# A nanobody against a NUDIX domain protein: greasy strands and scattered charges

How do you cover a surface that is greasy in some places and charged right next door? That is the problem posed by this site on a NUDIX domain-containing protein from Enterococcus cecorum. Its strands display aliphatic and aromatic side chains among acids and bases, and a binder has to bury the former without stranding the latter. Every structure and binding effect here is a computational prediction, with no experimental measurement behind it.

Our target sequence: MKISEHFGVYCVCIRNNKLLCVKKHGGPYNGRYDLPGGSRKNGESLLDTLYREMSEETSYQVSQIYDSALYDSFVKINEDEFNHHIFGLYKV

Our starting nanobody: DVQLQASGGGSVQAGGSLRLSCVASQNVDDFVLIGWYRQVPGSQRERVALIVRERLSYAGSVEGRFTISRDNAKNSIYLQMNNLKPEDSAVYYCRAWLTNDYWGQGTQVTVSS

Predicted complex (target, then binder):
């Protein structure tokens, strides 16, 4: 059995009752509109990841974080292979 | 205001299947988080299966047995529950979250051995 791991950090930004989304390029979500965010890089804290991804994907800067939550799931790739997808949401 | 109506619960024997439905009063794609929780009397509600935008999250105890899905045209989310076990017996609540947190009234699932 082979398990790969992925840790993503994503931003929940709601303004005027609308959720900020960006069009994703590359990866499993290519071409879809999704939350700003992405994979944590080696050496980054979760907040480092959040700030970097927001700067790369939007014109907005994170000024305040109101809440956060963590989730995970094991996604079967094939009979012998799973992806352990871990993701955090930061409400800004 | 958002209203959620959960249905599809019932009694089944262990190894059986059920499909839960939750109909929202607006498009389910409007929410950051939609999905299912369950509660046994005397315990806190626990996550079962969530759709967080384009990501899925399942409790380890249901991984591989339960499947969450949605139908935006019908403002609905579903929980297909296969290979049910007595420990899956609970009241199942659907949840939707954007600015506020909305919950359905629950639907009872009872699995007998």
């Amino acid at each position: 059995m082979k398990i790969s791991e992925h840790f993503g950090v994503y931003c929940v930004c709601i303004r005027n009752n609308k959720l900020l989304c960006v069009k994703k390029h590359g990866g499993p979500y290519n071409g879809r509109y999704d939350l700003p965010g992405g994979s944590r890089k080696n050496g980054e804290s979760l907040l480092d990841t959040l700030y970097r991804e927001m700067s790369e994907e939007t014109s907005y800067q994170v000024s305040q974080i109101y809440d956060s939550a963590l989730y995970d799931s094991f996604v079967k790739i094939n009979e012998d292979e799973f992806n352990h997808h871990i993701f955090g949401l930061y409400k800004v | 205001d958002v209203q959620l109506q959960a249905s599809g619960g019932g009694s089944v024997q262990a190894g059986g299947s059920l499909r839960l439905s939750c109909v929202a009063s607006q498009n389910v794609d409007d929410f950051v988080l939609i999905g299912w929780y369950r509660q046994v009397p005397g315990s806190q509600r626990e996550r079962v299966a969530l759709i967080v935008r384009e990501r899925l999250s399942y409790a380890g105890s249901v991984e591989g047995r339960f499947t969450i899905s949605r139908d935006n045209a019908k403002n609905s989310i579903y929980l297909q529950m296969n290979n049910l076990k007595p420990e899956d017996s609970a009241v199942y609540y659907c949840r939707a979250w954007l600015t506020n947190d909305y919950w359905g009234q629950g639907t009872q699932v009872t699995v007998s051995s």

Numbering runs sequentially along each chain, with no antibody scheme. Each variant is built on and compared with the reference, meaning the best design so far.

## CDR2 and the strands beneath it

We begin with Y58D, and predicted affinity rises. The CDR2 tyrosine only grazes target D72 and S73, whereas with aspartate the two backbones form a hydrogen bond at D72. Framework R47 also settles against target Y71, although E63 loses its hydrogen bonds to the target. Perhaps the smaller side chain lets the chains draw together. This variant becomes the reference.

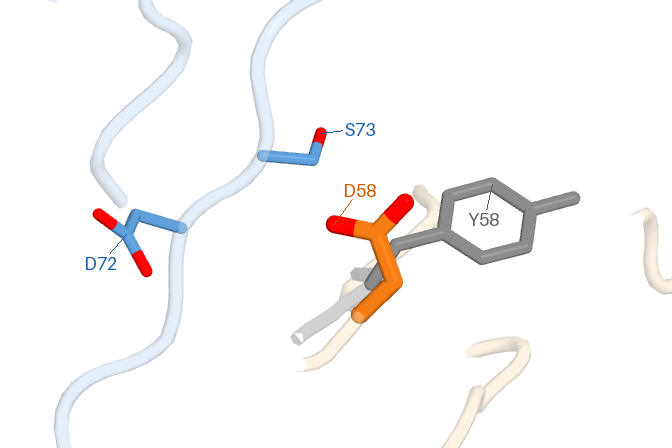
Y58D beside target D72 and S73, with the old side chain in gray, the new one in orange and target residues in blue. Throughout, dashed lines are the polar contacts of just the one model drawn; the description keeps to bonds found in a majority of the models.

With R55L, predicted affinity is essentially unchanged. Leucine gives up arginine's salt bridge to target D34, but still lies against Y10, H85 and F87, and its backbone bonds to H85. Packing may therefore matter as much as charge here. We keep arginine.

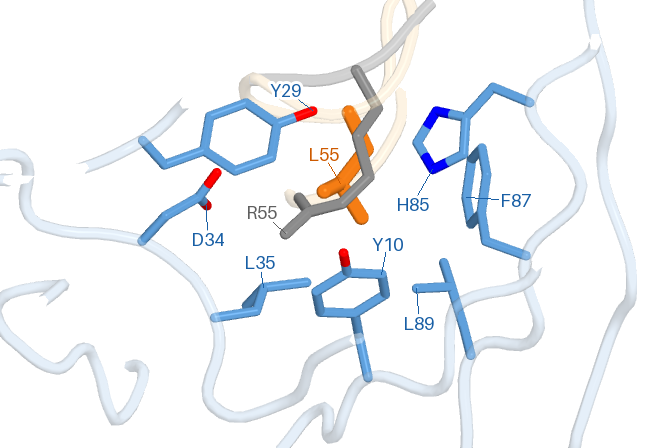
R55L among target Y10, D34, H85 and F87.

Next comes E54G/W97L, a much poorer predicted binder. In the reference, E54 rests on target Y29 and pairs with R32, while W97 in CDR3 covers target V12 and K91. The variant cannot be placed reliably, and this pair alone cannot tell us which swap is responsible.

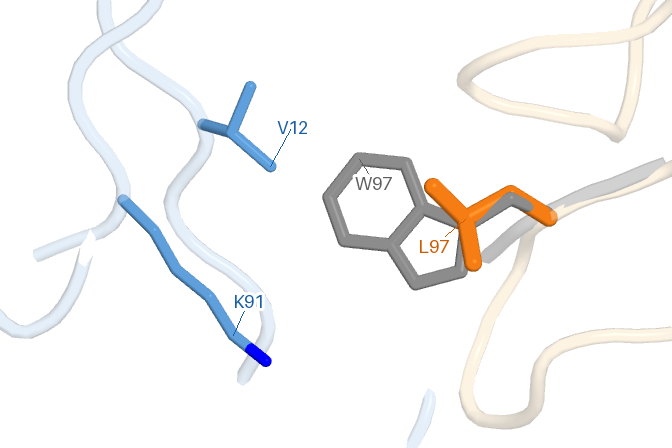
W97L near target V12 and K91, with the variant laid onto the earlier design's pose.

The predicted effect of R53K is neutral. Both side chains lie across target L19 and L35, presumably using their long hydrocarbon stems. The reference stands.

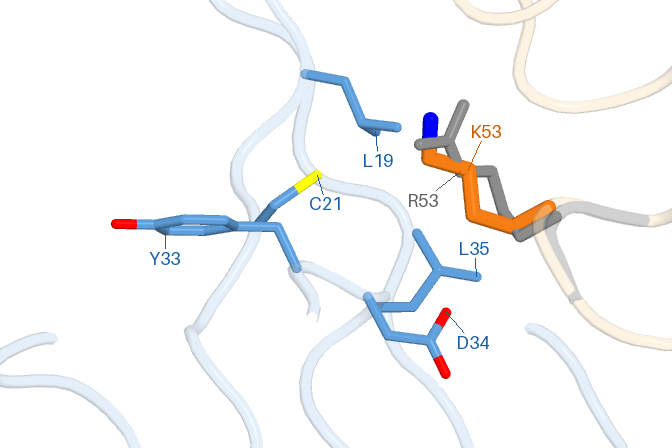
R53K beside target L19 and L35.

## Side chains over the hydrophobic face

V52G makes a poorer predicted binder. The CDR2 valine sits on target F87 and L89, and without it no dependable pose emerges. Glycine probably leaves that greasy patch uncovered, and may loosen the loop too.

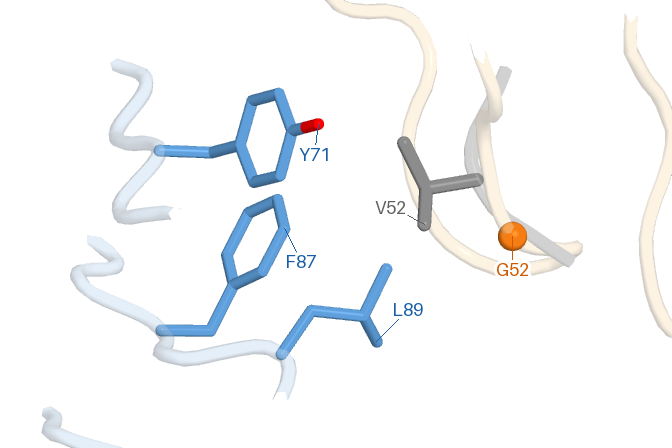
V52G near target Y71, F87 and L89.

For L50G, predicted affinity barely moves. Leucine's contact with target Y71 disappears, as does the hydrogen bond from binder S57 to the target D72 backbone. Evidently a visible contact can be dispensable, though with nothing gained we keep leucine.

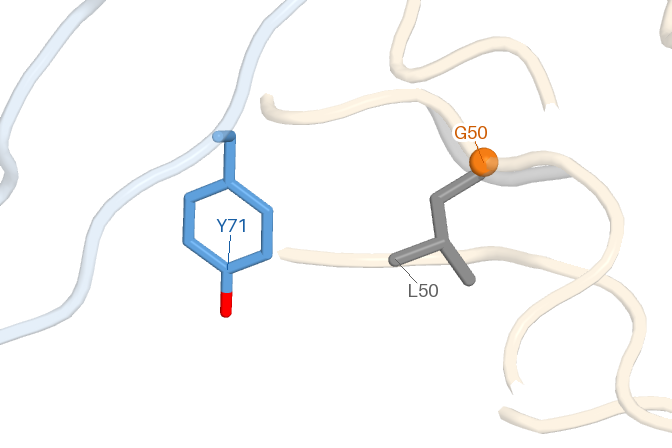
L50G next to target Y71.

Now V32G in CDR1, where predicted affinity falls sharply. Valine nestles against target V12 and L19, and the glycine variant has no trustworthy pose. This small hydrophobic contact looks like an anchor.

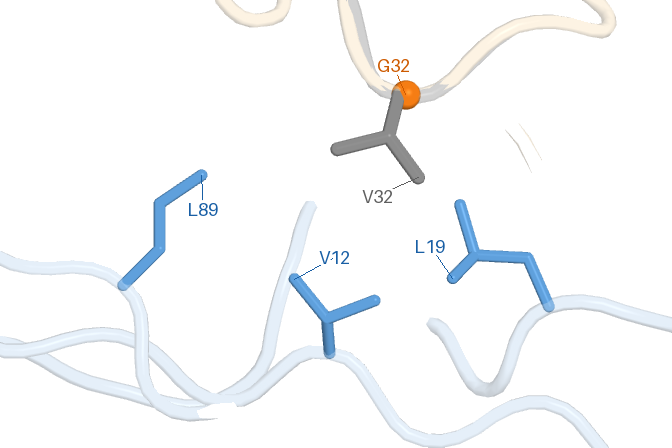
V32G near target V12, L19 and L89, with the variant laid onto the earlier design's pose.

With V52I/D58N, the predicted effect is positive. Isoleucine keeps target F87 and L89 and reaches Y71 as well. Asparagine preserves the backbone bond to target D72 while removing a negative charge near that acid. Either could help, and both go into the new reference.

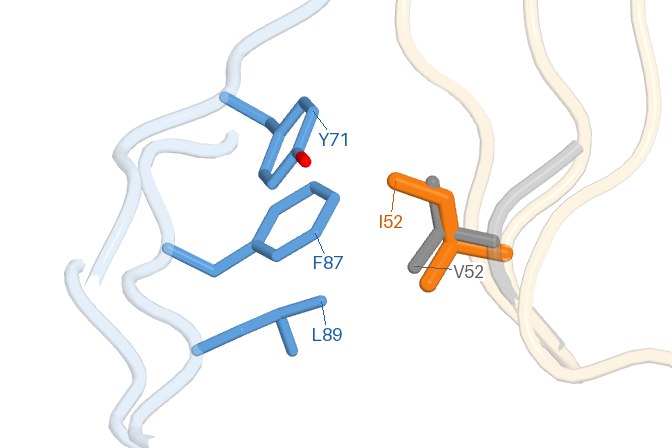
V52I among target Y71, F87 and L89.

I52G/S57A is a far poorer predicted binder. It strips away the isoleucine that spans target Y71, F87 and L89, along with the hydroxyl of a serine that touches Y71 and bonds to the D72 backbone. The pose becomes uncertain. That agrees with the earlier glycine at 52, but we cannot separate out alanine's share.

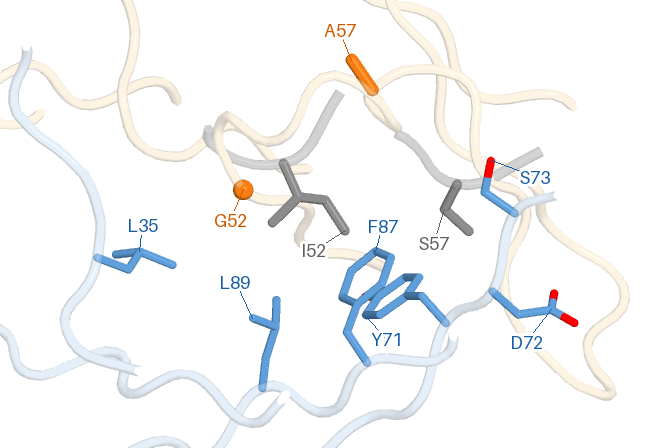
I52G/S57A near target Y71, D72, F87 and L89.

## CDR3 and the neighboring lysine

Take W97L by itself, and the predicted effect is strongly negative. Tryptophan lies on target V12, and with leucine the complex cannot be modelled with confidence. Being greasy seems insufficient without the broad ring. This swap could also account for the earlier E54G/W97L result, leaving the importance of E54 open.

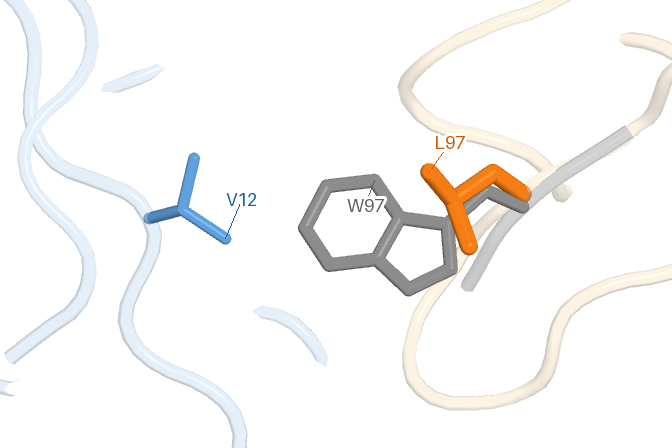
W97L near target V12, with the variant laid onto the earlier design's pose.

One position along, L98Y raises predicted affinity. Leucine touches only target I14. Tyrosine keeps that contact, extends over the loop at N17 and L19, and hydrogen-bonds to the backbone of both. The larger side chain appears to fill available space, and we carry it forward.

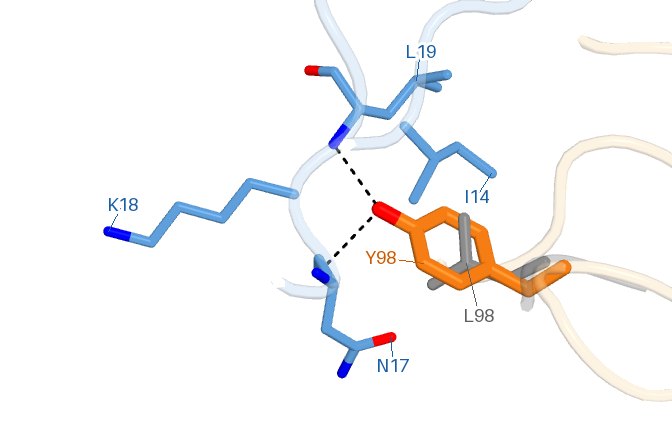
L98Y beside target I14, N17, K18 and L19.

Back in CDR1, L33E gives a better predicted binder. Leucine by now only brushes target Y71, while glutamate forms a salt bridge with target K91. That pairing plausibly outweighs two like-charge approaches that also appear, binder R55 near target K24 and binder R95 near K91. E33 joins the reference.

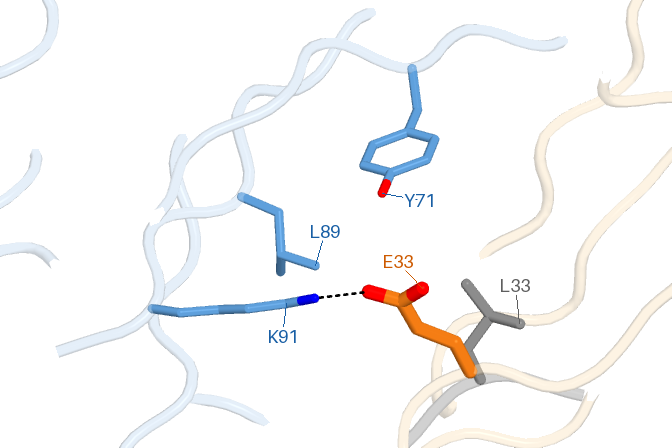
L33E near target Y71, L89 and K91.

What about Y98F? Predicted affinity holds about level. Phenylalanine loses the hydrogen bonds but covers target I14, N17, K18 and L19. So the ring, more than the hydroxyl, probably explains tyrosine's advantage over leucine. Tyrosine stays.

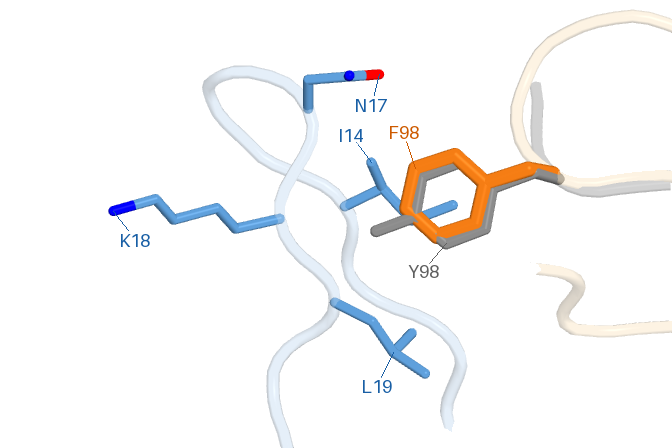
Y98F against target I14, N17, K18 and L19.

## Along CDR2 and across to CDR3

R53P/R55K sends predicted affinity steeply down. Proline abandons target L19 and L35 and merely skims D34. Lysine retains the D34 salt bridge and the packing on target Y10 and F87, but misses H85. Between them, binder E54 loses its hold on target Y29. Proline may be distorting the loop, although neither swap is tested alone.

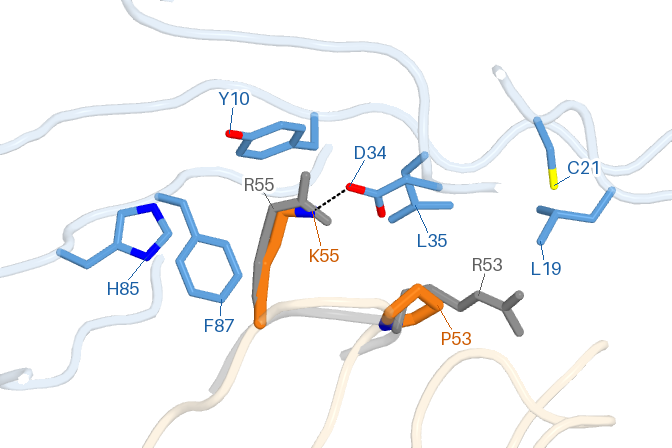
R53P/R55K among target Y10, L19, D34, L35, H85 and F87.

For L56N/Y98S, the predicted effect is heavily negative. Position 56 trades glancing contacts for a backbone hydrogen bond to target S73. Serine at 98 hardly reaches target I14 and leaves N17 and L19 behind, and the bridge from binder E33 to target K91 also goes. Losing the ring is a likely contributor, but asparagine may share the blame.

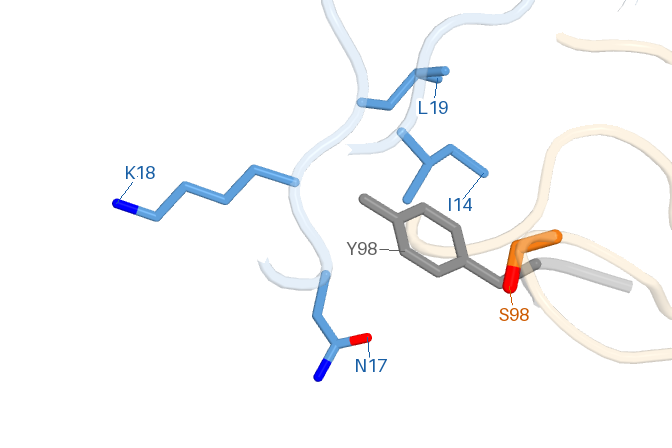
Y98S near target I14, N17, K18 and L19.

N58L leaves predicted affinity much as it was. The backbone bond to target D72 persists, while in the framework E63 takes over from V62 against target F74. Position 58 apparently need not be polar. We retain asparagine.

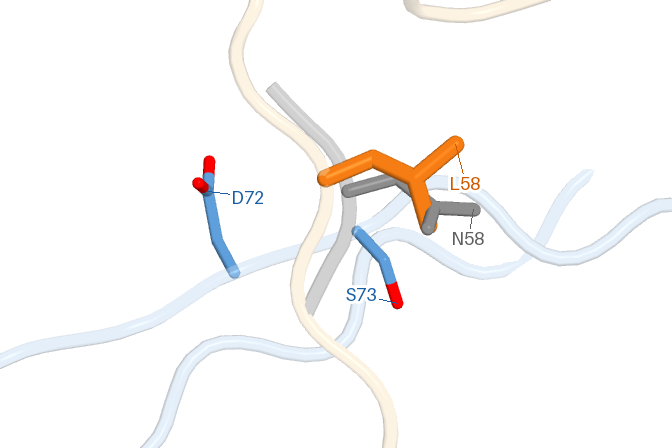
N58L beside target D72 and S73.

N58Y, restoring the starting residue, is a much poorer predicted binder. The backbone bond to target D72 survives, so that bond cannot explain the preference at 58. The framework contacts shift much as they do with leucine, but here binder E33 also loses target K91. I would infer that a bulky ring disturbs how the nanobody sits, whereas aspartate, asparagine and leucine fit.

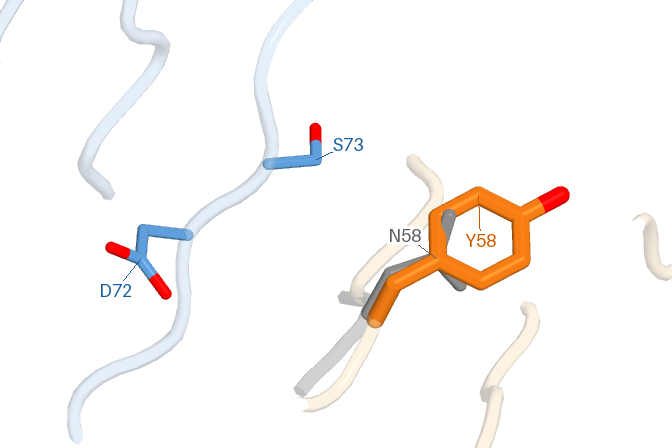
N58Y beside target D72 and S73.

With I52V/W97F, predicted affinity falls. Valine still touches target Y71, F87 and L89, just as isoleucine does. Phenylalanine keeps target K91 but no longer reaches V12. That points toward position 97, though the paired swaps leave it unproven.

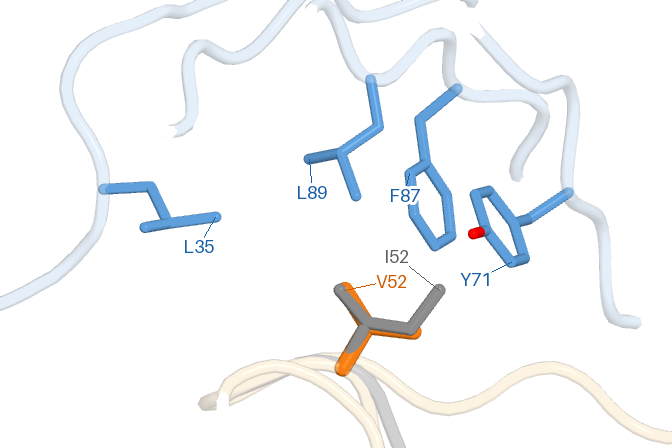
I52V among target L35, Y71, F87 and L89.

The predicted effect of R55I is negative. Isoleucine keeps target Y10 and F87 and bonds to H85 through its backbone, but loses the packing on H85 and the salt bridge to D34, which binder R53 picks up. Binder N58 also loses its bond to target D72. Since leucine is tolerated at 55 in an earlier reference, lost charge alone is an unlikely explanation. Branching close to the backbone may suit this spot badly.

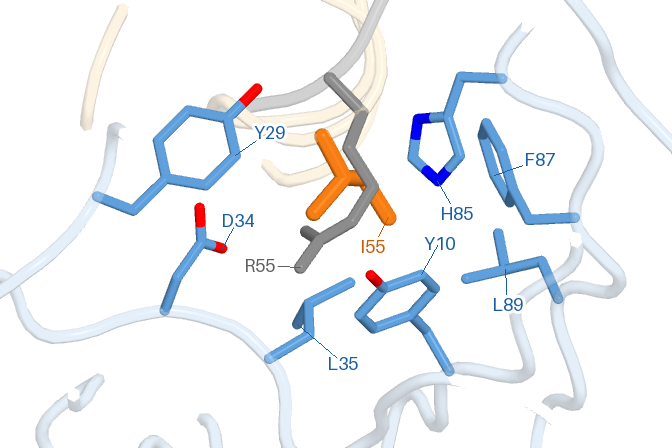
R55I among target Y10, D34, H85 and F87.

## The interface as a whole

The best design carries L33E/V52I/Y58N/L98Y. It is a far better predicted binder than the starting nanobody, and its interface is modelled with confidence.

Its sequence: DVQLQASGGGSVQAGGSLRLSCVASQNVDDFVEIGWYRQVPGSQRERVALIIRERLSNAGSVEGRFTISRDNAKNSIYLQMNNLKPEDSAVYYCRAWYTNDYWGQGTQVTVSS

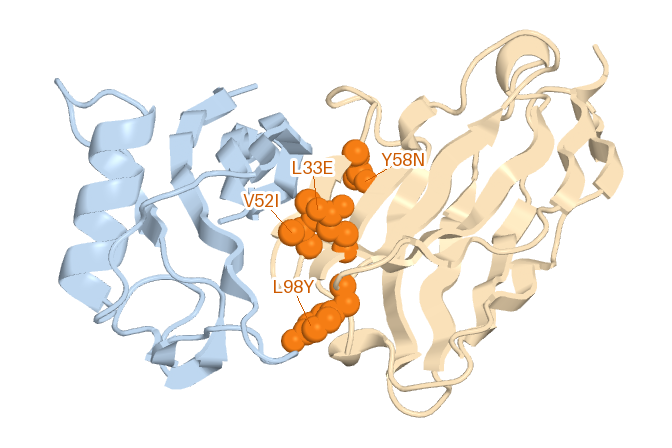
The whole final complex, with the target in pale blue, the binder in pale orange and side chains that differ from the start as orange spheres.

So what does this target want? Above all, the predictions favor covering its hydrophobic face. That means valine at binder position 32 on target V12 and L19, a branched hydrophobic residue at 52 on Y71, F87 and L89, tryptophan at 97 on V12, and tyrosine or phenylalanine at 98 across I14 and the adjoining loop.

Around that core, they favor glutamate at binder position 33, facing target K91, and a modestly sized residue at 58, where the backbone meets target D72. Binder position 53 accepts arginine or lysine, 55 accepts arginine or leucine, and the side chain at 50 appears optional.

The predictions argue against glycine at 32 or 52, leucine at 97, tyrosine at 58 and isoleucine at 55. Proline at 53 and serine at 98 are also suspect, though each is seen only alongside another swap.